Engineer: The target is the DUF4376 domain-containing protein from Phenylobacterium deserti, possibly just one domain of it: MPQPFEAFRRRKLAEVNAAYAEYLAKGFPTAPFEGEPEPETLQCRHDTDRTNWISLQIACFATRDAGLEGELIPAPGIRCTSNRMYRITYGDALARLWVLFDQANAAQANFWRLKDAVRDCPTRQALNDIDLSEGWP

The starting binder is a nanobody, numbered sequentially along its chain: QVQLQESGGGLVQPGGSLRLSCAASGSTFSRLNIGWYRQAPGKQRELVAAITNRGNTYYADSVKGRFTISRDNAKNTVYLQMNSLKPEDTAVYYCTASDFRDQGYYWGQGTQVTVSS

Here is the predicted structure of the unmutated complex.
């Protein structure tokens, strides 16, 4: 017979994982692109997305150091949750990435905070009282 | 639905200073990421400064060291202090806000800044 409290704790942790995934799945709003009236969002759902953004950020810093931030990023550009792709300048890309990483890192920090709270709870009532909607940027 | 109201624009001589204000209403201000875009006639709009809901700041290279963005959560207002103004800073300046929880993105009406002798 499984220990009911630990089973309840495991279920609560799964809910924390799901809340984090749900937050990331919404995407990260970015300013409308030039000539495009529809809003766009950027995806940063997992390590592959993060790696792609980091690679672009490295290129953005290199072009800024070289005075080339006015050049367009390589085709096909950045891809948004709409599946539309935009060739923007490296300077514009860097500005958008700055906001994205600030928010993505804050979300990850809140995820760790909630996991620690669940791990450290001494009772079922304390677990029930954890507000999974709190702390997201 | 966030509403943004810019103020503080005007005519100033080169080397002068202006302070733009952006007052926000209609949402929890502490959640908003606020930015200032500018657009001169015939040019693409440019993000010149931003401050996130965590207080972290971004500046375009063209304004770094001359412009300072700050926020006052008690007054629901973001400020852009613009020093050492140059003719190339002439543009309409727009306050923008994003709320990552509800996926909202909002623009103000803009305020004209003109730097001329």
């Amino acid at each position: 017979m499984p220990q009911p409290f630990e089973a309840f704790r495991r279920r609560k942790l799964a809910e924390v994982n799901a809340a984090y995934a749900e937050y990331l799945a919404k995407g990260f709003p970015t300013a409308p692109f030039e000539g495009e009236p529809e809003p766009e969002t950027l995806q940063c759902r997992h390590d592959t997305d993060r790696t792609n953004w980091i690679s672009l950020q490295i290129a953005c810093f290199a072009t800024r150091d070289a005075g080339l931030e006015g050049e367009l990023i390589p085709a096909p550009g950045i891809r948004c949750t709409s599946n539309r792709m935009y060739r923007i300048t490296y300077g514009d890309a860097l500005a958008r990435l700055w906001v994205l990483f600030d928010q993505a890192n804050a979300a990850q920090a809140n995820f760790w905070r909630l996991k620690d709270a669940v791990r450290d709870c001494p009772t079922r009532q304390a677990l029930n009282d954890i507000d999974l909607s709190e702390g997201w940027p | 639905q966030v509403q943004l109201q810019e103020s503080g624009g005007g005519l100033v001589q080169p080397g002068g200073s202006l302070r733009l204000s952006c007052a926000a209403s209609g949402s929890t201000f502490s959640r908003l990421n606020i930015g200032w875009y500018r657009q001169a006639p015939g040019k693409q709009r440019e993000l010149v400064a931003a401050i996130t809901n965590r207080g972290n700041t971004y500046y375009a290279d063209s304004v770094k060291g001359r412009f300072t963005i700050s926020r006052d959560n008690a007054k629901n207002t973001v400020y852009l202090q613009m020093n050492s103004l140059k003719p190339e800073d002439t543009a309409v300046y727009y306050c923008t806000a994003s709320d990552f929880r509800d996926q909202g993105y909002y623009w103000g009406q803009g305020t004209q800044v003109t730097v001329s002798s």

Analyst: Every structure and effect on binding here is a computed estimate, presumably reasonable, but not a measurement.

Engineer: What is your verdict on T52Y in the binder's CDR2: a help, a hindrance, or neither?

Analyst: A large predicted hindrance. In the parent sequence, T52 rests against target D102 and hydrogen-bonds to it. With tyrosine, no reliable binding arrangement emerges, probably because the ring is too bulky for this spot.

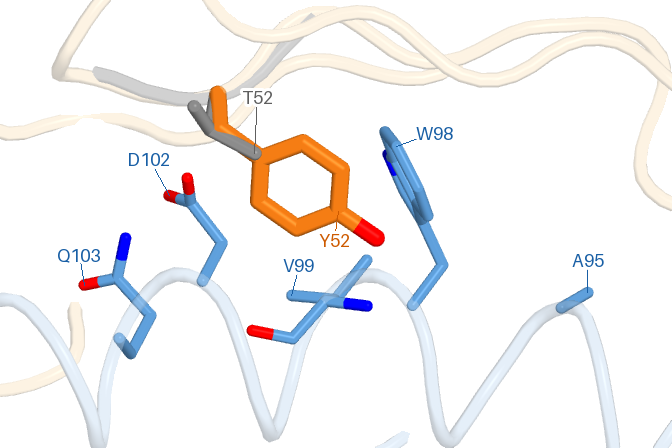
T52Y is overlaid on the parent's pose near target W98, D102 and Q103, with the old side chain gray, the new one orange and target residues blue. These views use one predicted model apiece and draw its polar contacts as dashes; the text counts only contacts that most of the models share.

Engineer: Could Y105K, in CDR3, cost the binder some of its grip?

Analyst: Yes, the predicted grip loosens sharply. Y105 lies against the target's T30, A31 and P32 loop, and with lysine the complex cannot be placed confidently. A flexible, charged chain seems a poor substitute for a flat ring on this largely nonpolar surface.

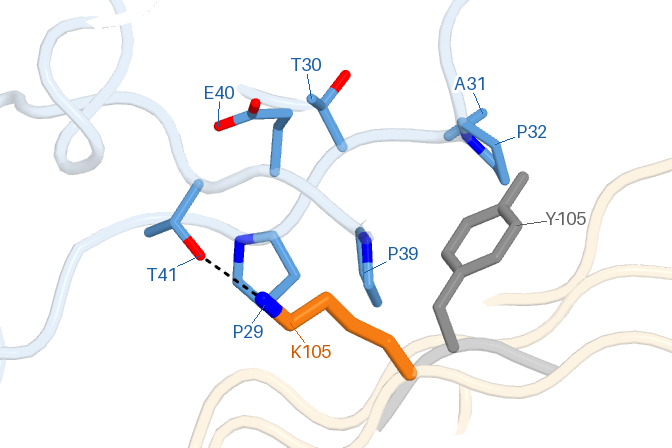
Y105K is shown with target P29, T30, A31 and P32.

Engineer: Does Y58M, in CDR2, strengthen binding?

Analyst: No, predicted binding stays about the same. Methionine covers A95 and W98 on a target helix just as tyrosine does, so a ring appears unnecessary. Elsewhere, target E34 trades its contact with binder Q44 for a hydrogen bond with binder Q39. The parent sequence stays.

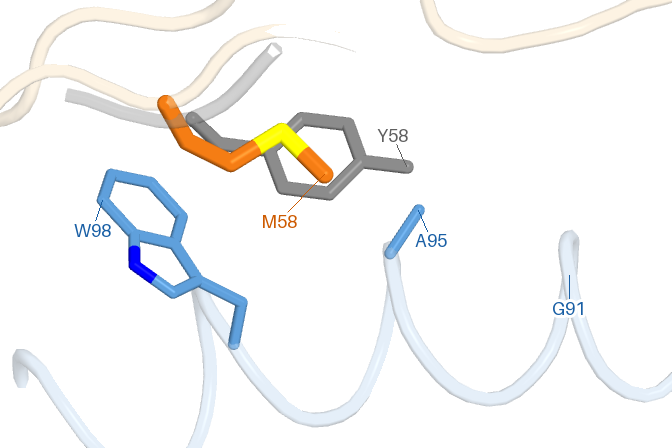
Y58M is shown with target A95 and W98.

Engineer: And is Y58F a help or a hindrance?

Analyst: Neither, really, in the prediction. Phenylalanine keeps the contacts with target A95 and W98, suggesting that the tyrosine hydroxyl contributes little. Y58 remains.

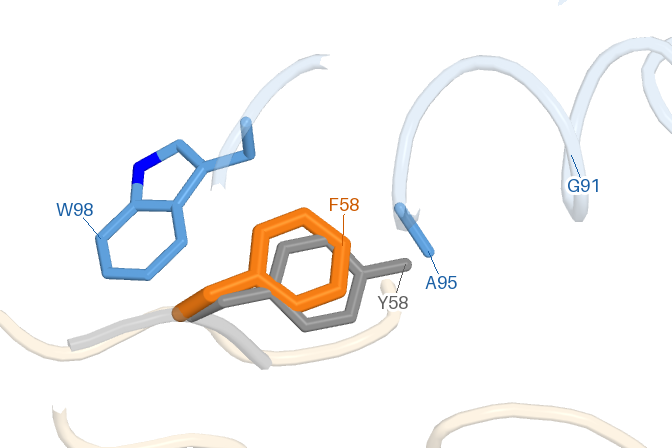
Y58F is shown beside target A95 and W98.

Engineer: Could Y105L loosen the binder's hold?

Analyst: Yes, the modelled hold is far weaker. The tyrosine's fit against target T30, A31 and P32 gives way to an uncertain complex. Leucine is nonpolar, so hydrophobicity alone apparently cannot replace that broad side chain.

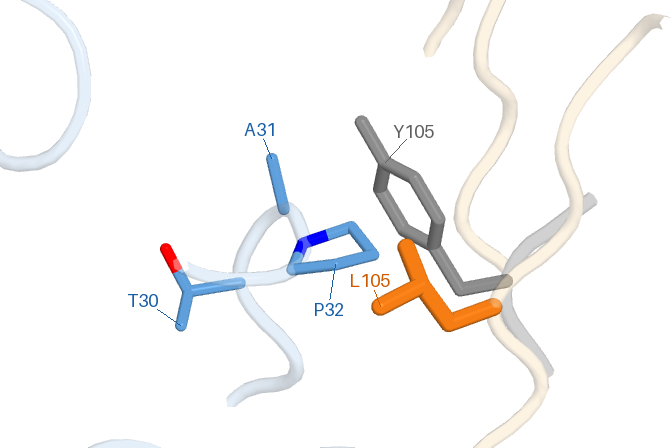
Y105L is shown with target T30, A31 and P32.

Engineer: Does F100Q, in CDR3, make binding stronger?

Analyst: Yes, it strengthens predicted binding. Phenylalanine sits against target F28, P29, V99 and Q103. Glutamine keeps F28 and P29, leans on Y23, and hydrogen-bonds to the backbone of target Y23 and G27. Its amide likely satisfies backbone groups at the end of a helix, which phenylalanine cannot do. This variant becomes the parent sequence.

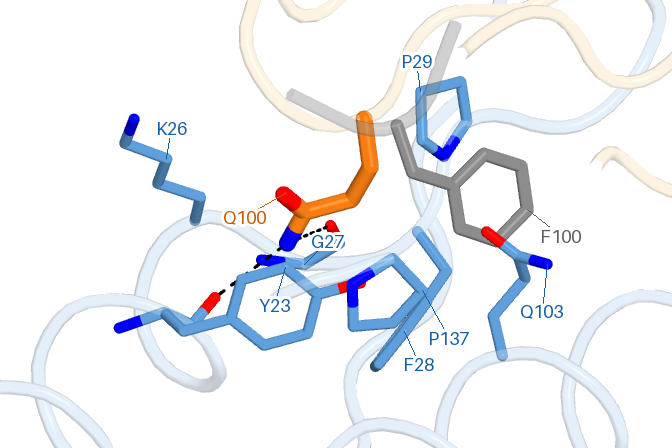
F100Q is shown with target Y23, G27, F28 and P29.

Engineer: What is your verdict on Q103D in the binder's CDR3?

Analyst: A predicted hindrance. Binder Q103 rests on target K26 and hydrogen-bonds to the backbone of K26 and G27. Aspartate only grazes target K26 and P29. It is shorter and cannot donate hydrogen bonds to backbone carbonyls, which may explain the loss.

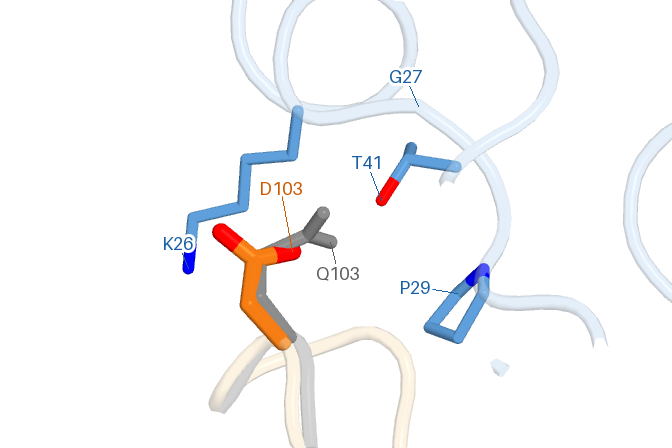
Binder edit Q103D is shown with target K26, G27 and P29.

Engineer: Could Q103R, at the same position, cost some grip?

Analyst: No, the computed grip stays about as before. Arginine, a long donor, keeps the backbone bonds to target K26 and G27, adds a bond to the Y23 backbone, and contacts G27 and P29. Binder T52 and N56 also settle against target W98, and binder S98 against target P29. However, binder Q100 loses its hold on target Y23 and G27, so gains and losses may cancel. The glutamine stays.

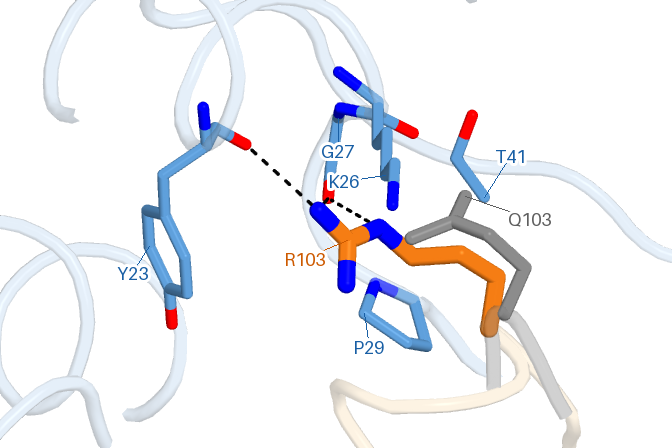
Binder edit Q103R is shown with target Y23, K26, G27 and P29.

Engineer: Does R101Y, also in CDR3, strengthen binding?

Analyst: No, binding is predicted to weaken. R101 has a backbone hydrogen bond with target K26, whereas tyrosine merely brushes that residue. Since the bond involves backbone, the edit may act by shifting the loop.

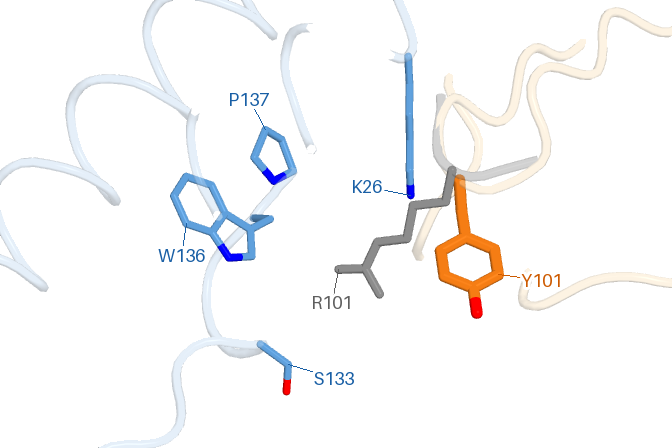
R101Y is shown with target K26, W136 and P137.

Engineer: Would Y58D help, hinder, or do neither?

Analyst: Neither, by the prediction. Aspartate still touches target W98 but leaves A95. Salt bridges also disappear between binder R45 and target E34, and between binder D61 and target R64. The contacts don't explain why this costs so little. The parent sequence is unchanged.

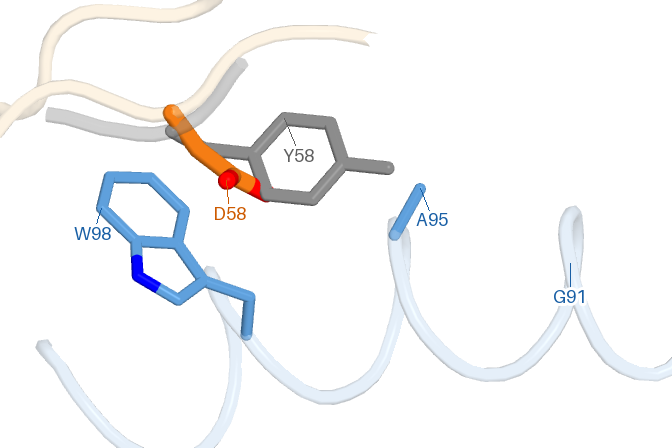
Y58D is shown with target A95 and W98.

Engineer: Could T52S cost the binder some of its hold?

Analyst: No, the predicted hold tightens. Serine keeps the hydrogen bond to target D102 without threonine's packing against it, while binder R54 loses its salt bridge to D102. Those losses don't explain a gain, though a cramped site would fit both this variant and T52Y. The parent sequence now carries T52S alongside F100Q.

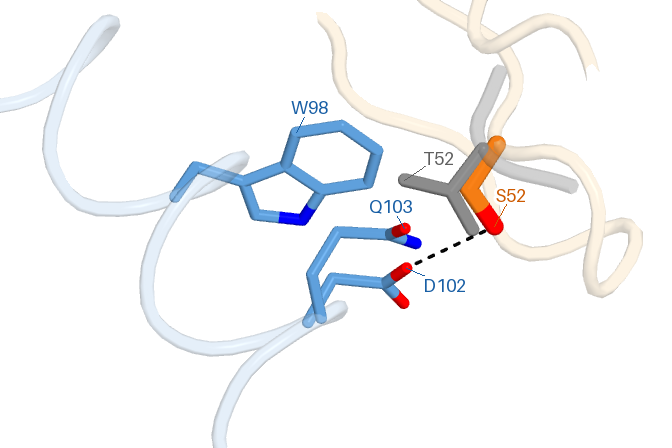
T52S is shown with target W98, D102 and Q103.

Engineer: Does R54Y, in CDR2, improve binding?

Analyst: No, modelled binding gets weaker. R54 rests on target A106. Tyrosine keeps that contact, reaches target P137, and hydrogen-bonds to target D102, including its backbone. Binder N53 also meets P137, and binder K64 is no longer close to the like-charged target R64. But binder S52 loses its bond to D102, and N53 its bond to target Q103. The ring plausibly displaces neighbors whose bonds matter more than its own.

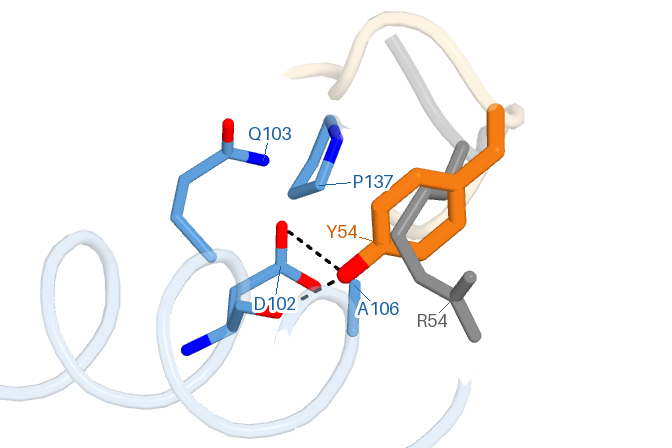
R54Y is shown with target D102, Q103, A106 and P137.

Engineer: What is your verdict on Y105H?

Analyst: A major hindrance, as computed. Y105 now spans target P29 through P32, whereas histidine keeps only P32 and touches P39. Together with the lysine and leucine variants, this suggests the loop needs a large ring, and that a smaller, more polar one is insufficient.

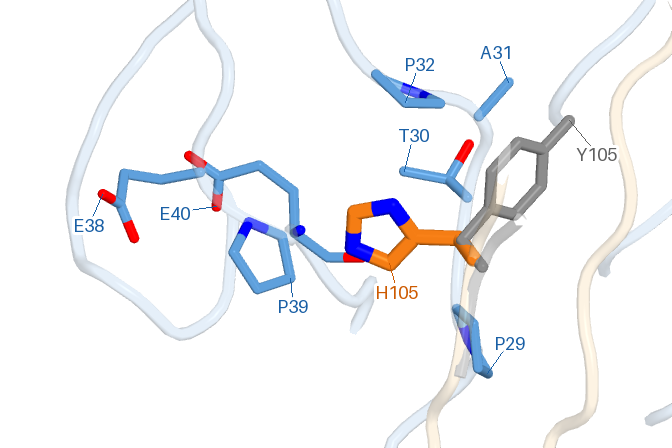
Y105H is shown with target P29, T30, A31, P32 and P39.

Engineer: Could Q100F loosen the grip of the current parent sequence?

Analyst: Yes, the predicted grip loosens. The restored phenylalanine sits on target F28 and P29 but gives up the backbone bonds to Y23 and G27, and binder Y105 loses touch with target P29. This supports the value of the amide with S52 present too.

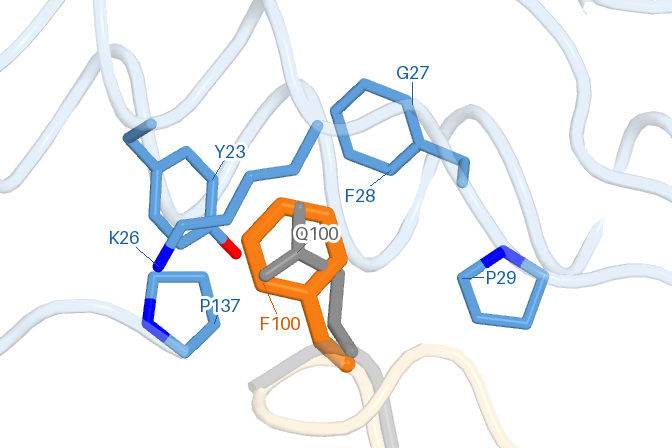
Q100F is shown with target Y23, G27, F28 and P29.

Engineer: Does N33Q, in CDR1, strengthen binding?

Analyst: No, binding is expected to weaken. Like asparagine, glutamine hydrogen-bonds to target Q103, and it also presses against that residue. The contacts offer no clear cause, though the extra length may crowd the site.

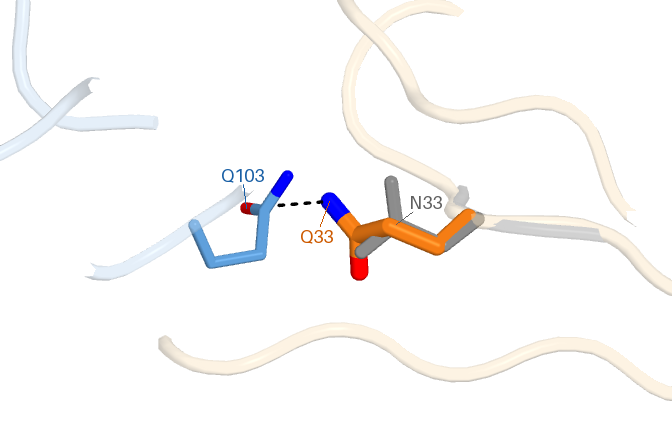
N33Q is shown with target Q103.

Engineer: Which design is best overall?

Analyst: The one carrying F100Q and T52S, with a confidently modelled interface and far better predicted binding than the start: QVQLQESGGGLVQPGGSLRLSCAASGSTFSRLNIGWYRQAPGKQRELVAAISNRGNTYYADSVKGRFTISRDNAKNTVYLQMNSLKPEDTAVYYCTASDQRDQGYYWGQGTQVTVSS

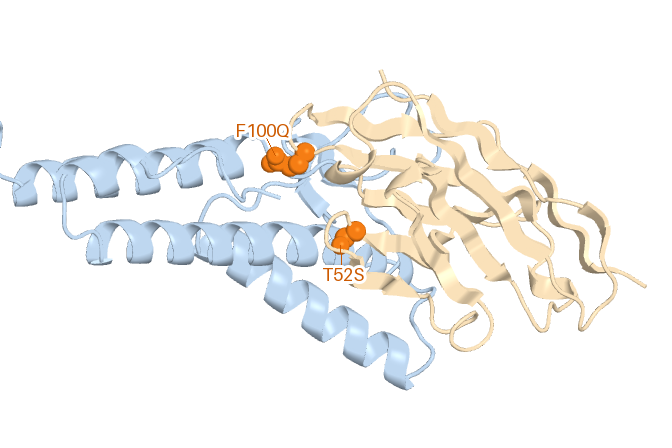
The whole final complex is shown with the target pale blue, the binder pale orange, and the side chains changed by T52S and F100Q as orange spheres.

Engineer: So what does this target want from a binder?

Analyst: The predictions favor long hydrogen-bond donors at binder positions 100 and 103, facing the target backbone around Y23, K26 and G27. Glutamine suits both, and arginine is tolerated at 103. They also favor tyrosine at binder 105, spread across target P29 to P32.

Along the target helix bearing D102 and Q103, they favor compact polar side chains: binder S52 and N33, accompanied by N53 and N56, which are not varied here. Binder position 58, over target A95 and W98, is permissive, accepting methionine, phenylalanine and even aspartate.

The binder edits to avoid are tyrosine at 52, 54 or 101, glutamine at 33, phenylalanine at 100, aspartate at 103, and lysine, leucine or histidine at 105. Extra contacts alone do not reliably improve predicted binding, especially when neighboring hydrogen bonds are lost in exchange.